The target, holo-[acyl-carrier-protein] synthase from Actinomycetota, poses a problem of mixed chemistry. Its site spreads over helices and loops where charged side chains lie among aliphatic and aromatic ones, so a binder has to cover nonpolar surface without stranding the charges beside it.

Target sequence: MSSIIGIGIDVVAIDRFQESLDRTPGLLLRVFTPQEAQLKLSSLAARFAAKEALAKALNAKAAFNWQEAEVVSEESGKPSFKFTGEMALRLANHNVHLTLSHDAGIASAMVIVEAN

The binder is an antibody Fv, starting from this sequence: VH: QVQLVESGGGVVRPGRSLRLSCAASGFTFSKYDMNWVRQAPGKGLEWVAYIFLTGQLIYYRDSVKGRFTISRDDSKNTLYLQMNSLRTEDTAVYYCARLYYKLDVSEGDILKFDVWGLGTTVTVSS VL: DIVMTQSPLSLSVTPGEPASISCRSSQSLVFFGGNNYLDWYLQKPGHSPQLLIYLASNRASGVPDRFSGSGSGTEYTLKISRVEAEDVGVYYCMQNVQRPYTFGQGTKLEIK

Computed backbone of the complex, before any changes:
């Protein structure tokens, strides 16, 4: 029987996120994989929210590696995480659920982490 | 010990070129963004140029754009500043500076010039 | 460009007495997470700059606790609770909220 061990939600104002990308040196390259970095602003904001929501669900006192938690789209268009490196090891015995939305200039993400 | 040591400064006439080097030791150079900051005689500090840890992103102050080129060679742990078409107003001590950057989910990002080199003097005069 | 204005530009302090340096920015330095993106640097005579304070109030590693930073928005203060002979030099505030990064004019601290 699986059990929920963490829940995270995050909300990102898309215009404010653009300002963050302009201000912070290399934010795009630090947070996003090369494949993610090619996406439009609204998709980047949603993926930032996803990674923030995941960090909240994991109670981010442990090391969090942004590049190792890539957000990918399934053929259906459904978002999910692809983990690599230390994040993959950390989450090997877990199921991670992700949903994204954006409307009215806001991107949001919700993450649920379950133990196997 | 973490250390940055600049070299390549000198006295040159306006319109000439110089190449500055900054040798890094005591840390993993390839994991840090690097900057050049200068200080004209008797004046304050002035940021000059930035290069991202992978070299993919570079910024310059407007007054040097098109004349100066920042680059890095991670295999040699060395930062460079190629300075072309030098002007008298480029006269300064040039420092390389390490930019510490950390994205912290709970506290926001941290960005600070935590390690500075010893400086190398560039004098442009006729 | 964000203009950083320090005051005073020079001060002379009796050893053991407090000192205070002000820094004003032409725009708010508040950004991401509510942080104040203001650093303080000390350049001792004949030396390169060294980081004292980052994010307005955090002491860098190895900086004595007699140094403290405060402020928010456009107004910031560096305080030295008891000035020592080794504190002589030029103090610079710097904003890193947006490029180009800009410094104040510097405040020269001397011992009486």

Residues are numbered sequentially along each chain, not by an antibody scheme. All structures and binding outcomes here are computed predictions, not measurements.

The first design puts tryptophan in place of heavy-chain Phe52, a CDR-H2 residue that rests against the target's Gly26, Leu29 and Arg30. For predicted binding, is this an upgrade or a downgrade from the start?

Result: A large downgrade. No reliable bound arrangement emerges, perhaps because the larger ring cannot fit where phenylalanine sits. The starting sequence remains the working design.

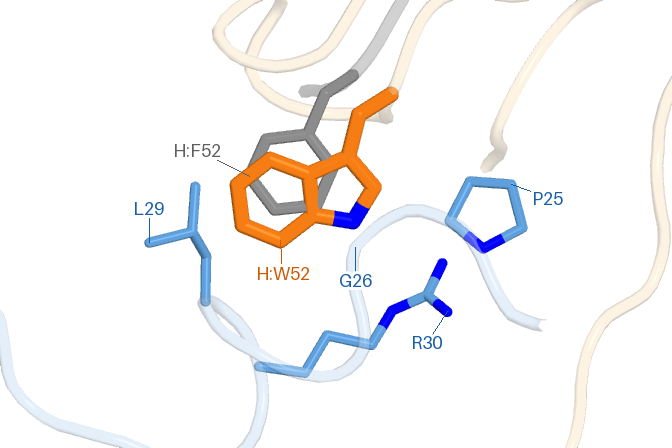
Tryptophan in place of heavy-chain Phe52, with the old side chain gray, the new one orange, and target Pro25, Gly26, Leu29 and Arg30 blue. The close-ups each come from a single predicted structure, whose polar contacts are dashed; the text follows the consensus of the predictions, so the two can differ.

Light-chain Arg99, in CDR-L3, only grazes target Asp22, Arg23 and Pro25. With leucine in its place, is the antibody predicted to bind more or less avidly?

Result: More avidly, it seems, and the swap is kept. Leucine settles against target Pro25, while light-chain Phe32 gains contact with target Ser20. A nonpolar side chain probably suits the proline ring.

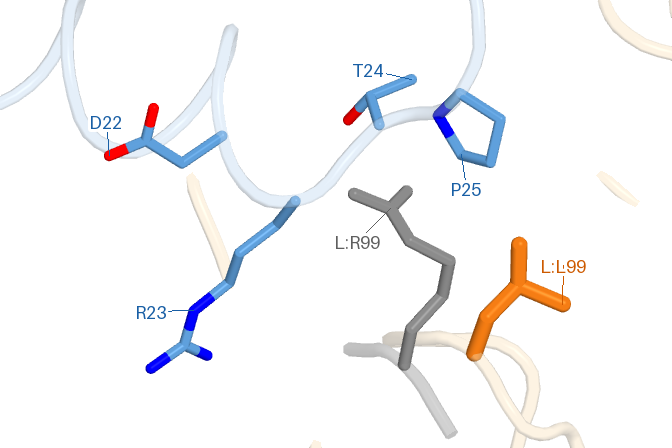
Leucine in place of light-chain Arg99, beside target Asp22, Arg23, Thr24 and Pro25.

Next comes lysine in place of both light-chain Phe31, which lies in CDR-L1 against target Glu19, Ser20 and Arg23, and light-chain Leu99, which meets target Pro25. Is this a stronger or weaker predicted binder than the working design?

Result: Neither, about on par, so the swaps are set aside. Lys31 touches only target Glu19, while Lys99 keeps the Pro25 contact and hydrogen-bonds to the target's Asp22 backbone. The antibody shifts, gaining CDR-H3 contacts but losing some with target Leu29 and Ser20, and these changes may cancel.

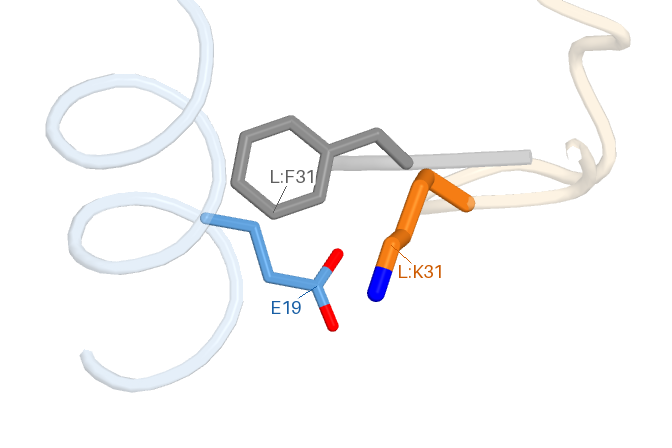
Lysine in place of light-chain Phe31 near target Glu19, with the old binder laid onto the new pose.

Another design puts aspartate in place of light-chain Phe31, removing the ring that covers target Glu19, Ser20 and Arg23. Briefly, what does that do to predicted binding?

Result: Essentially nothing, and phenylalanine stays. Aspartate forms a salt bridge with target Arg23, which light-chain Val97 now also contacts. Charge pairing apparently makes up for the lost packing.

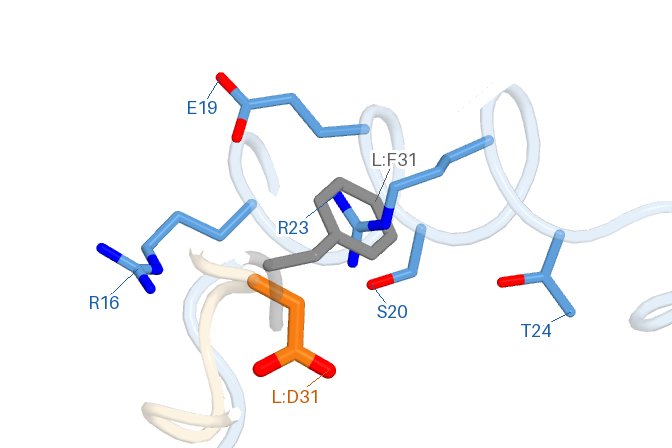
Aspartate in place of light-chain Phe31, near target Glu19, Ser20 and Arg23.

One design combines phenylalanine in place of heavy-chain Tyr101, proline in place of heavy-chain Val105 and leucine in place of heavy-chain Ser106, all in CDR-H3, with tyrosine in place of light-chain Gly33 in CDR-L1. Tyr101 touches target Thr24 and Arg30, Val105 touches target Lys56, and the other two have no steady partner. Does the set raise, lower or preserve predicted binding?

Result: It raises it, and all four swaps carry forward. Phe101 keeps the old contacts, Pro105 nestles among target Glu52, Ala55, Phe64 and Trp66, and Leu106 takes over target Lys56. Light-chain Tyr33 hydrogen-bonds to target Glu52, although heavy-chain Leu103 leaves target Phe48. Broader coverage probably helps, but this design alone cannot credit any one swap.

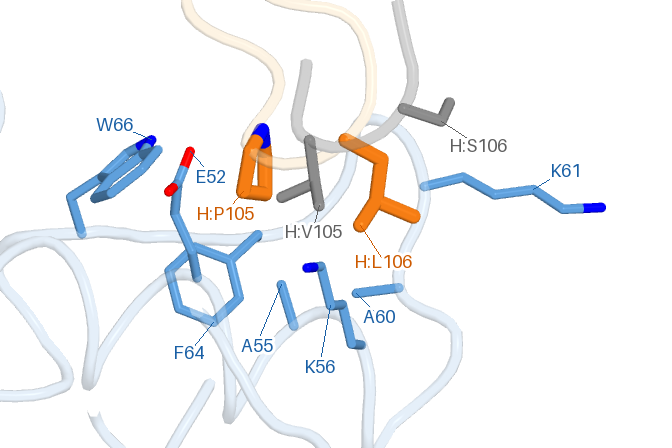
Proline and leucine in place of heavy-chain Val105 and Ser106, near target Glu52, Ala55, Lys56, Phe64 and Trp66.

Heavy-chain Pro105 now sits against target Glu52, Ala55, Phe64 and Trp66. With valine in its place, is the antibody a weaker or stronger predicted partner?

Result: Weaker, it appears, so proline stays. Valine retains the other contacts but misses target Phe64. Proline's ring may fit this patch better, or hold the loop in a suitable shape.

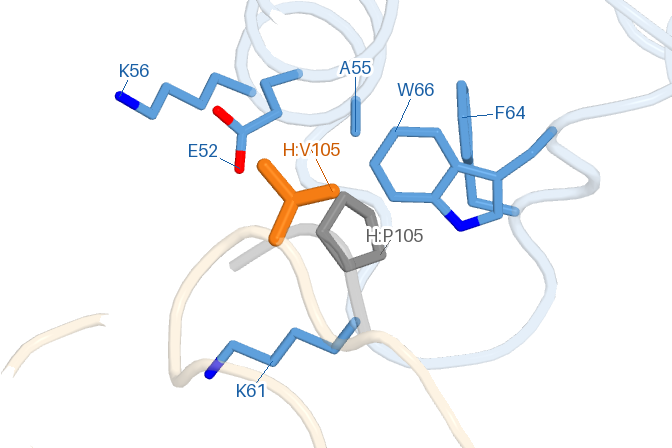
Valine in place of heavy-chain Pro105, near target Glu52, Ala55, Phe64 and Trp66.

Light-chain Val97, in CDR-L3, just brushes target Arg23. Is phenylalanine in its place an upgrade or a downgrade for modelled binding?

Result: Neither; it is a sideways move and is not kept. Phenylalanine lies against target Arg23 and makes a backbone hydrogen bond to it. The contacts do not explain why this brings no gain.

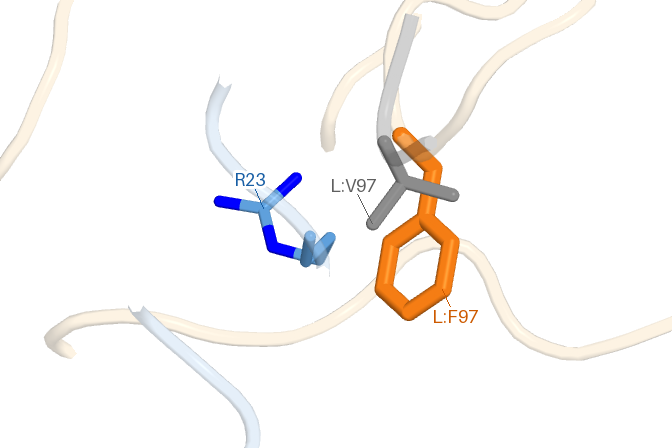
Phenylalanine in place of light-chain Val97, beside target Arg23.

The heavy chain next takes tryptophan in place of Asp33, threonine in place of Phe52, glutamate in place of Phe101 and isoleucine in place of Pro105. Asp33, in CDR-H1, forms a salt bridge with target Arg30, both phenylalanines lean on that arginine, and Pro105 occupies the patch around target Trp66. Is the antibody expected to bind more or less avidly?

Result: Far less avidly, by prediction, and the working design stands. The complex can no longer be modelled with confidence. Stripping target Arg30 of its salt bridge and aromatic neighbours is a plausible cause, though no single swap can be blamed.

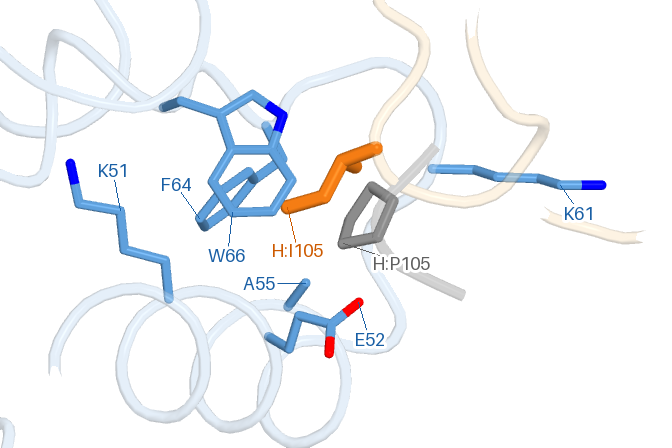
Isoleucine in place of heavy-chain Pro105, near target Glu52, Ala55, Phe64 and Trp66.

Glutamate in place of heavy-chain Lys102 reverses the charge of a CDR-H3 residue touching target Ala62. Is this a stronger or weaker computed binder than the working design?

Result: Neither, roughly level with it, and lysine stays. Glutamate touches the same alanine, which suggests that the sign of the charge matters little here.

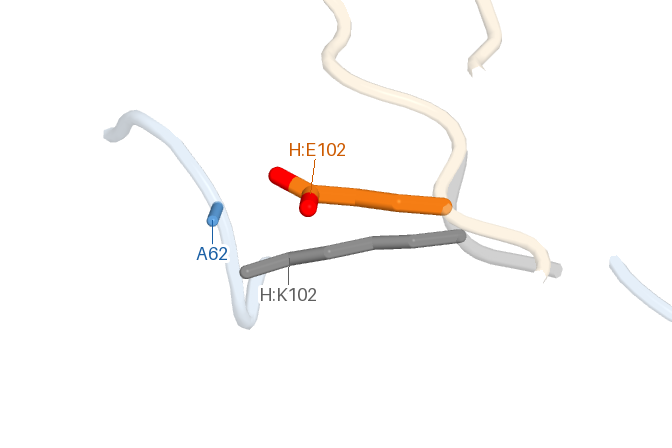
Glutamate in place of heavy-chain Lys102, beside target Ala62.

Now take glutamate in place of heavy-chain Phe52, the ring against target Gly26, Leu29 and Arg30. In short, what is its predicted effect on binding?

Result: It impairs it severely, and the swap is dropped. Glutamate scarcely reaches those residues. Heavy-chain Leu53 picks up target Arg30, while heavy-chain Pro105 loses target Glu52. Since tryptophan also fares badly, this spot seems to need a nonpolar group of phenylalanine's size, despite the nearby positive charge.

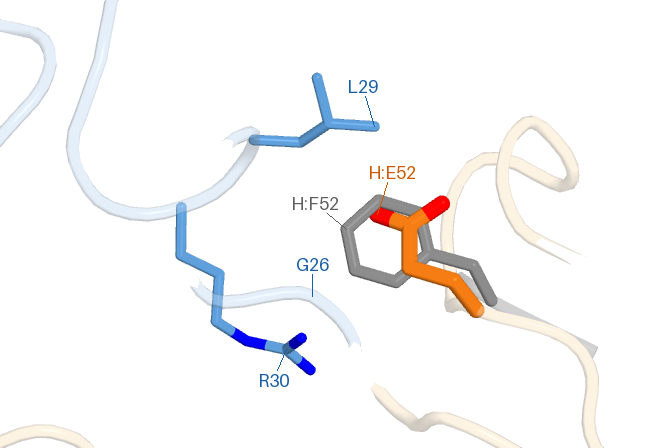
Glutamate in place of heavy-chain Phe52, near target Gly26, Leu29 and Arg30.

Consider aspartate in place of light-chain Tyr33, which hydrogen-bonds to target Glu52. Does it raise, lower or preserve modelled binding?

Result: It lowers it, so tyrosine remains. Aspartate finds no lasting contact, probably being too short and repelled by the glutamate. Other contacts rearrange too: heavy-chain Leu106 gains target Asn59, but heavy-chain Leu103 loses its backbone hydrogen bond to target Trp66 and heavy-chain Pro105 loses target Phe64.

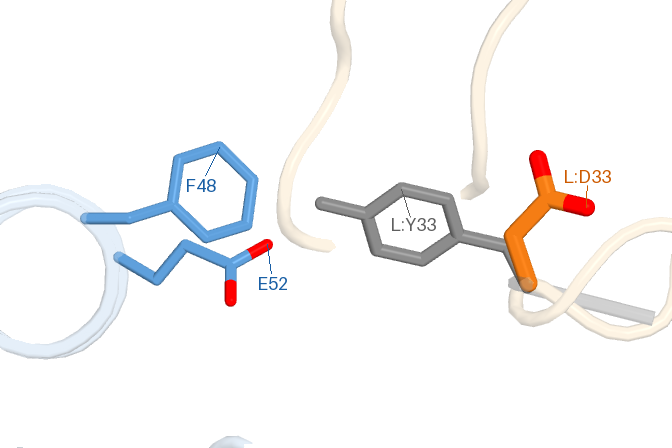
Aspartate in place of light-chain Tyr33, near target Phe48 and Glu52.

Heavy-chain Asp104, in CDR-H3, makes only glancing contact with target Lys61 and Trp66. Does leucine in its place make a weaker or stronger predicted partner?

Result: Stronger, it appears, and leucine joins the working design. It merely skims target Lys61, Ala62 and Trp66, so its own contacts explain little. Heavy-chain Leu106, however, gains packing and a backbone hydrogen bond with target Glu52, while heavy-chain Pro105 trades that glutamate for target Lys61. The benefit may come from reseating the loop.

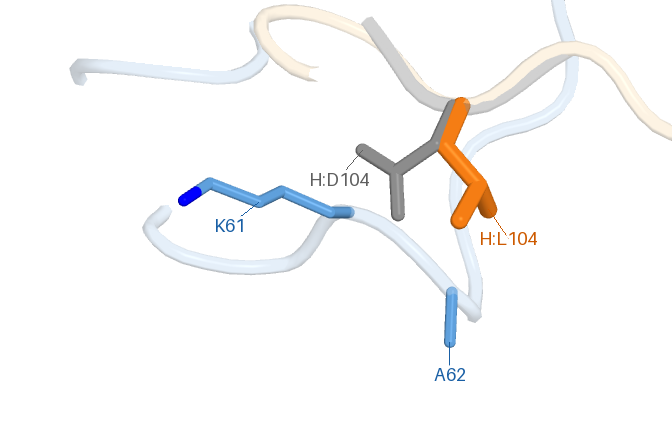
Leucine in place of heavy-chain Asp104, near target Lys61 and Ala62.

A further design pairs proline in place of heavy-chain Asp109 with serine in place of light-chain Phe32. In the working design, the CDR-H3 aspartate hardly reaches target Thr24, and the CDR-L1 ring rests on target Ser20 and Leu27. Is the pair a predicted upgrade or downgrade?

Result: An upgrade, and both swaps are kept. Proline sits against target Thr24, serine has no steady contact, and heavy-chain Pro105 and Glu107 let go of target Lys61. The new packing or a stiffer loop may outweigh the losses, but neither swap is tested alone.

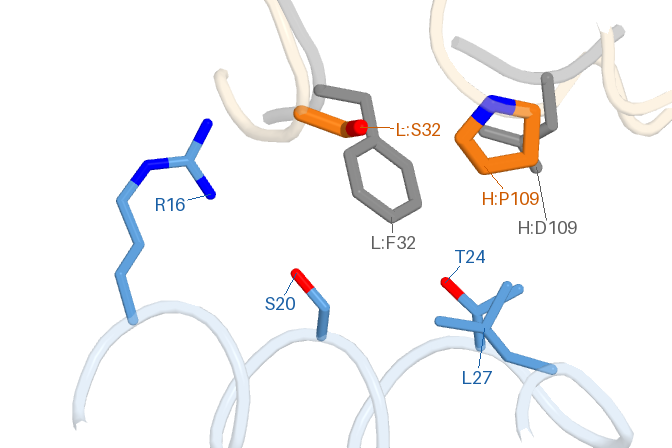
Serine in place of light-chain Phe32 and proline in place of heavy-chain Asp109, near target Ser20, Thr24 and Leu27.

Another combination has arginine in place of heavy-chain Tyr59, aspartate in place of heavy-chain Leu103, valine in place of light-chain Phe31 and leucine in place of light-chain Val97. Tyr59, in CDR-H2, grazes target Pro25, and Val97 grazes target Arg23. Leu103 lies against target Leu27 and Trp66, and Phe31 covers target Glu19, Ser20 and Arg23. Is binding predicted to be more or less avid?

Result: Less avid, it seems, and none of the swaps is kept. Asp103 retains packing and a backbone hydrogen bond with target Trp66 but misses Leu27. Val31 and Leu97 touch only target Arg23, Arg59 finds no steady partner, and heavy-chain Pro109 leaves target Thr24. Reduced nonpolar contact is a likely cause, though the swaps cannot be separated.

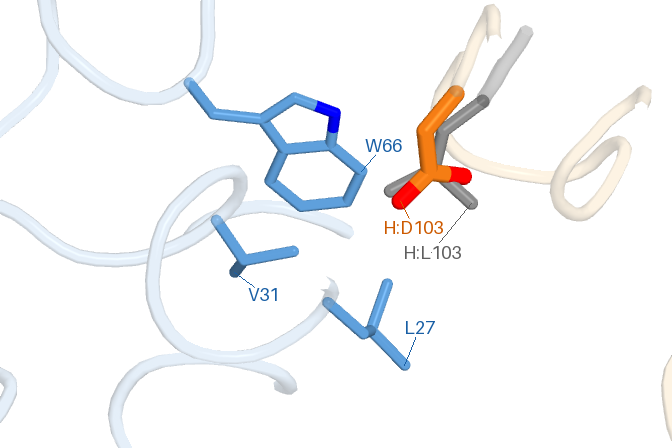
Aspartate in place of heavy-chain Leu103, near target Leu27, Val31 and Trp66.

The best design overall carries heavy-chain Phe101, Leu104, Pro105, Leu106 and Pro109 with light-chain Ser32, Tyr33 and Leu99. Its interface is modelled with confidence, and its predicted binding is far better than that of the start.

Its sequence: VH: QVQLVESGGGVVRPGRSLRLSCAASGFTFSKYDMNWVRQAPGKGLEWVAYIFLTGQLIYYRDSVKGRFTISRDDSKNTLYLQMNSLRTEDTAVYYCARLYFKLLPLEGPILKFDVWGLGTTVTVSS VL: DIVMTQSPLSLSVTPGEPASISCRSSQSLVFSYGNNYLDWYLQKPGHSPQLLIYLASNRASGVPDRFSGSGSGTEYTLKISRVEAEDVGVYYCMQNVQLPYTFGQGTKLEIK

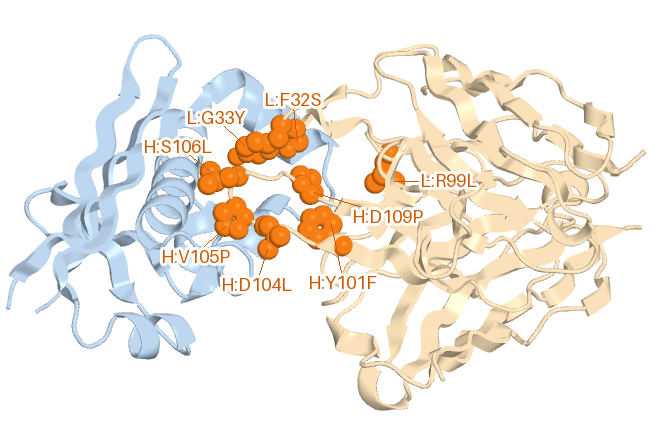
The whole final complex, with the target pale blue, the binder pale orange and side chains that differ from the start as orange spheres.

What, then, does this target want from a binder? Around target Arg30, the predictions favor a salt bridge from heavy-chain Asp33, flanked by the rings of heavy-chain Phe52 and Phe101. Target Thr24 and Pro25 take nonpolar cover, supplied by heavy-chain Pro109 and light-chain Leu99, among others. Near target Ala55, Phe64 and Trp66, the favored CDR-H3 is hydrophobic, with proline at heavy-chain position 105 set among leucines. Target Glu52 suits hydrogen bonds from light-chain Tyr33 and the heavy-chain Leu106 backbone.

Light-chain positions 31 and 97 and heavy-chain position 102 accept some quite different side chains without predicted gain. The swaps to avoid, on these predictions, are a bulkier ring or an acid at heavy-chain position 52, valine at heavy-chain position 105, and an acid at light-chain position 33, facing the target's glutamate.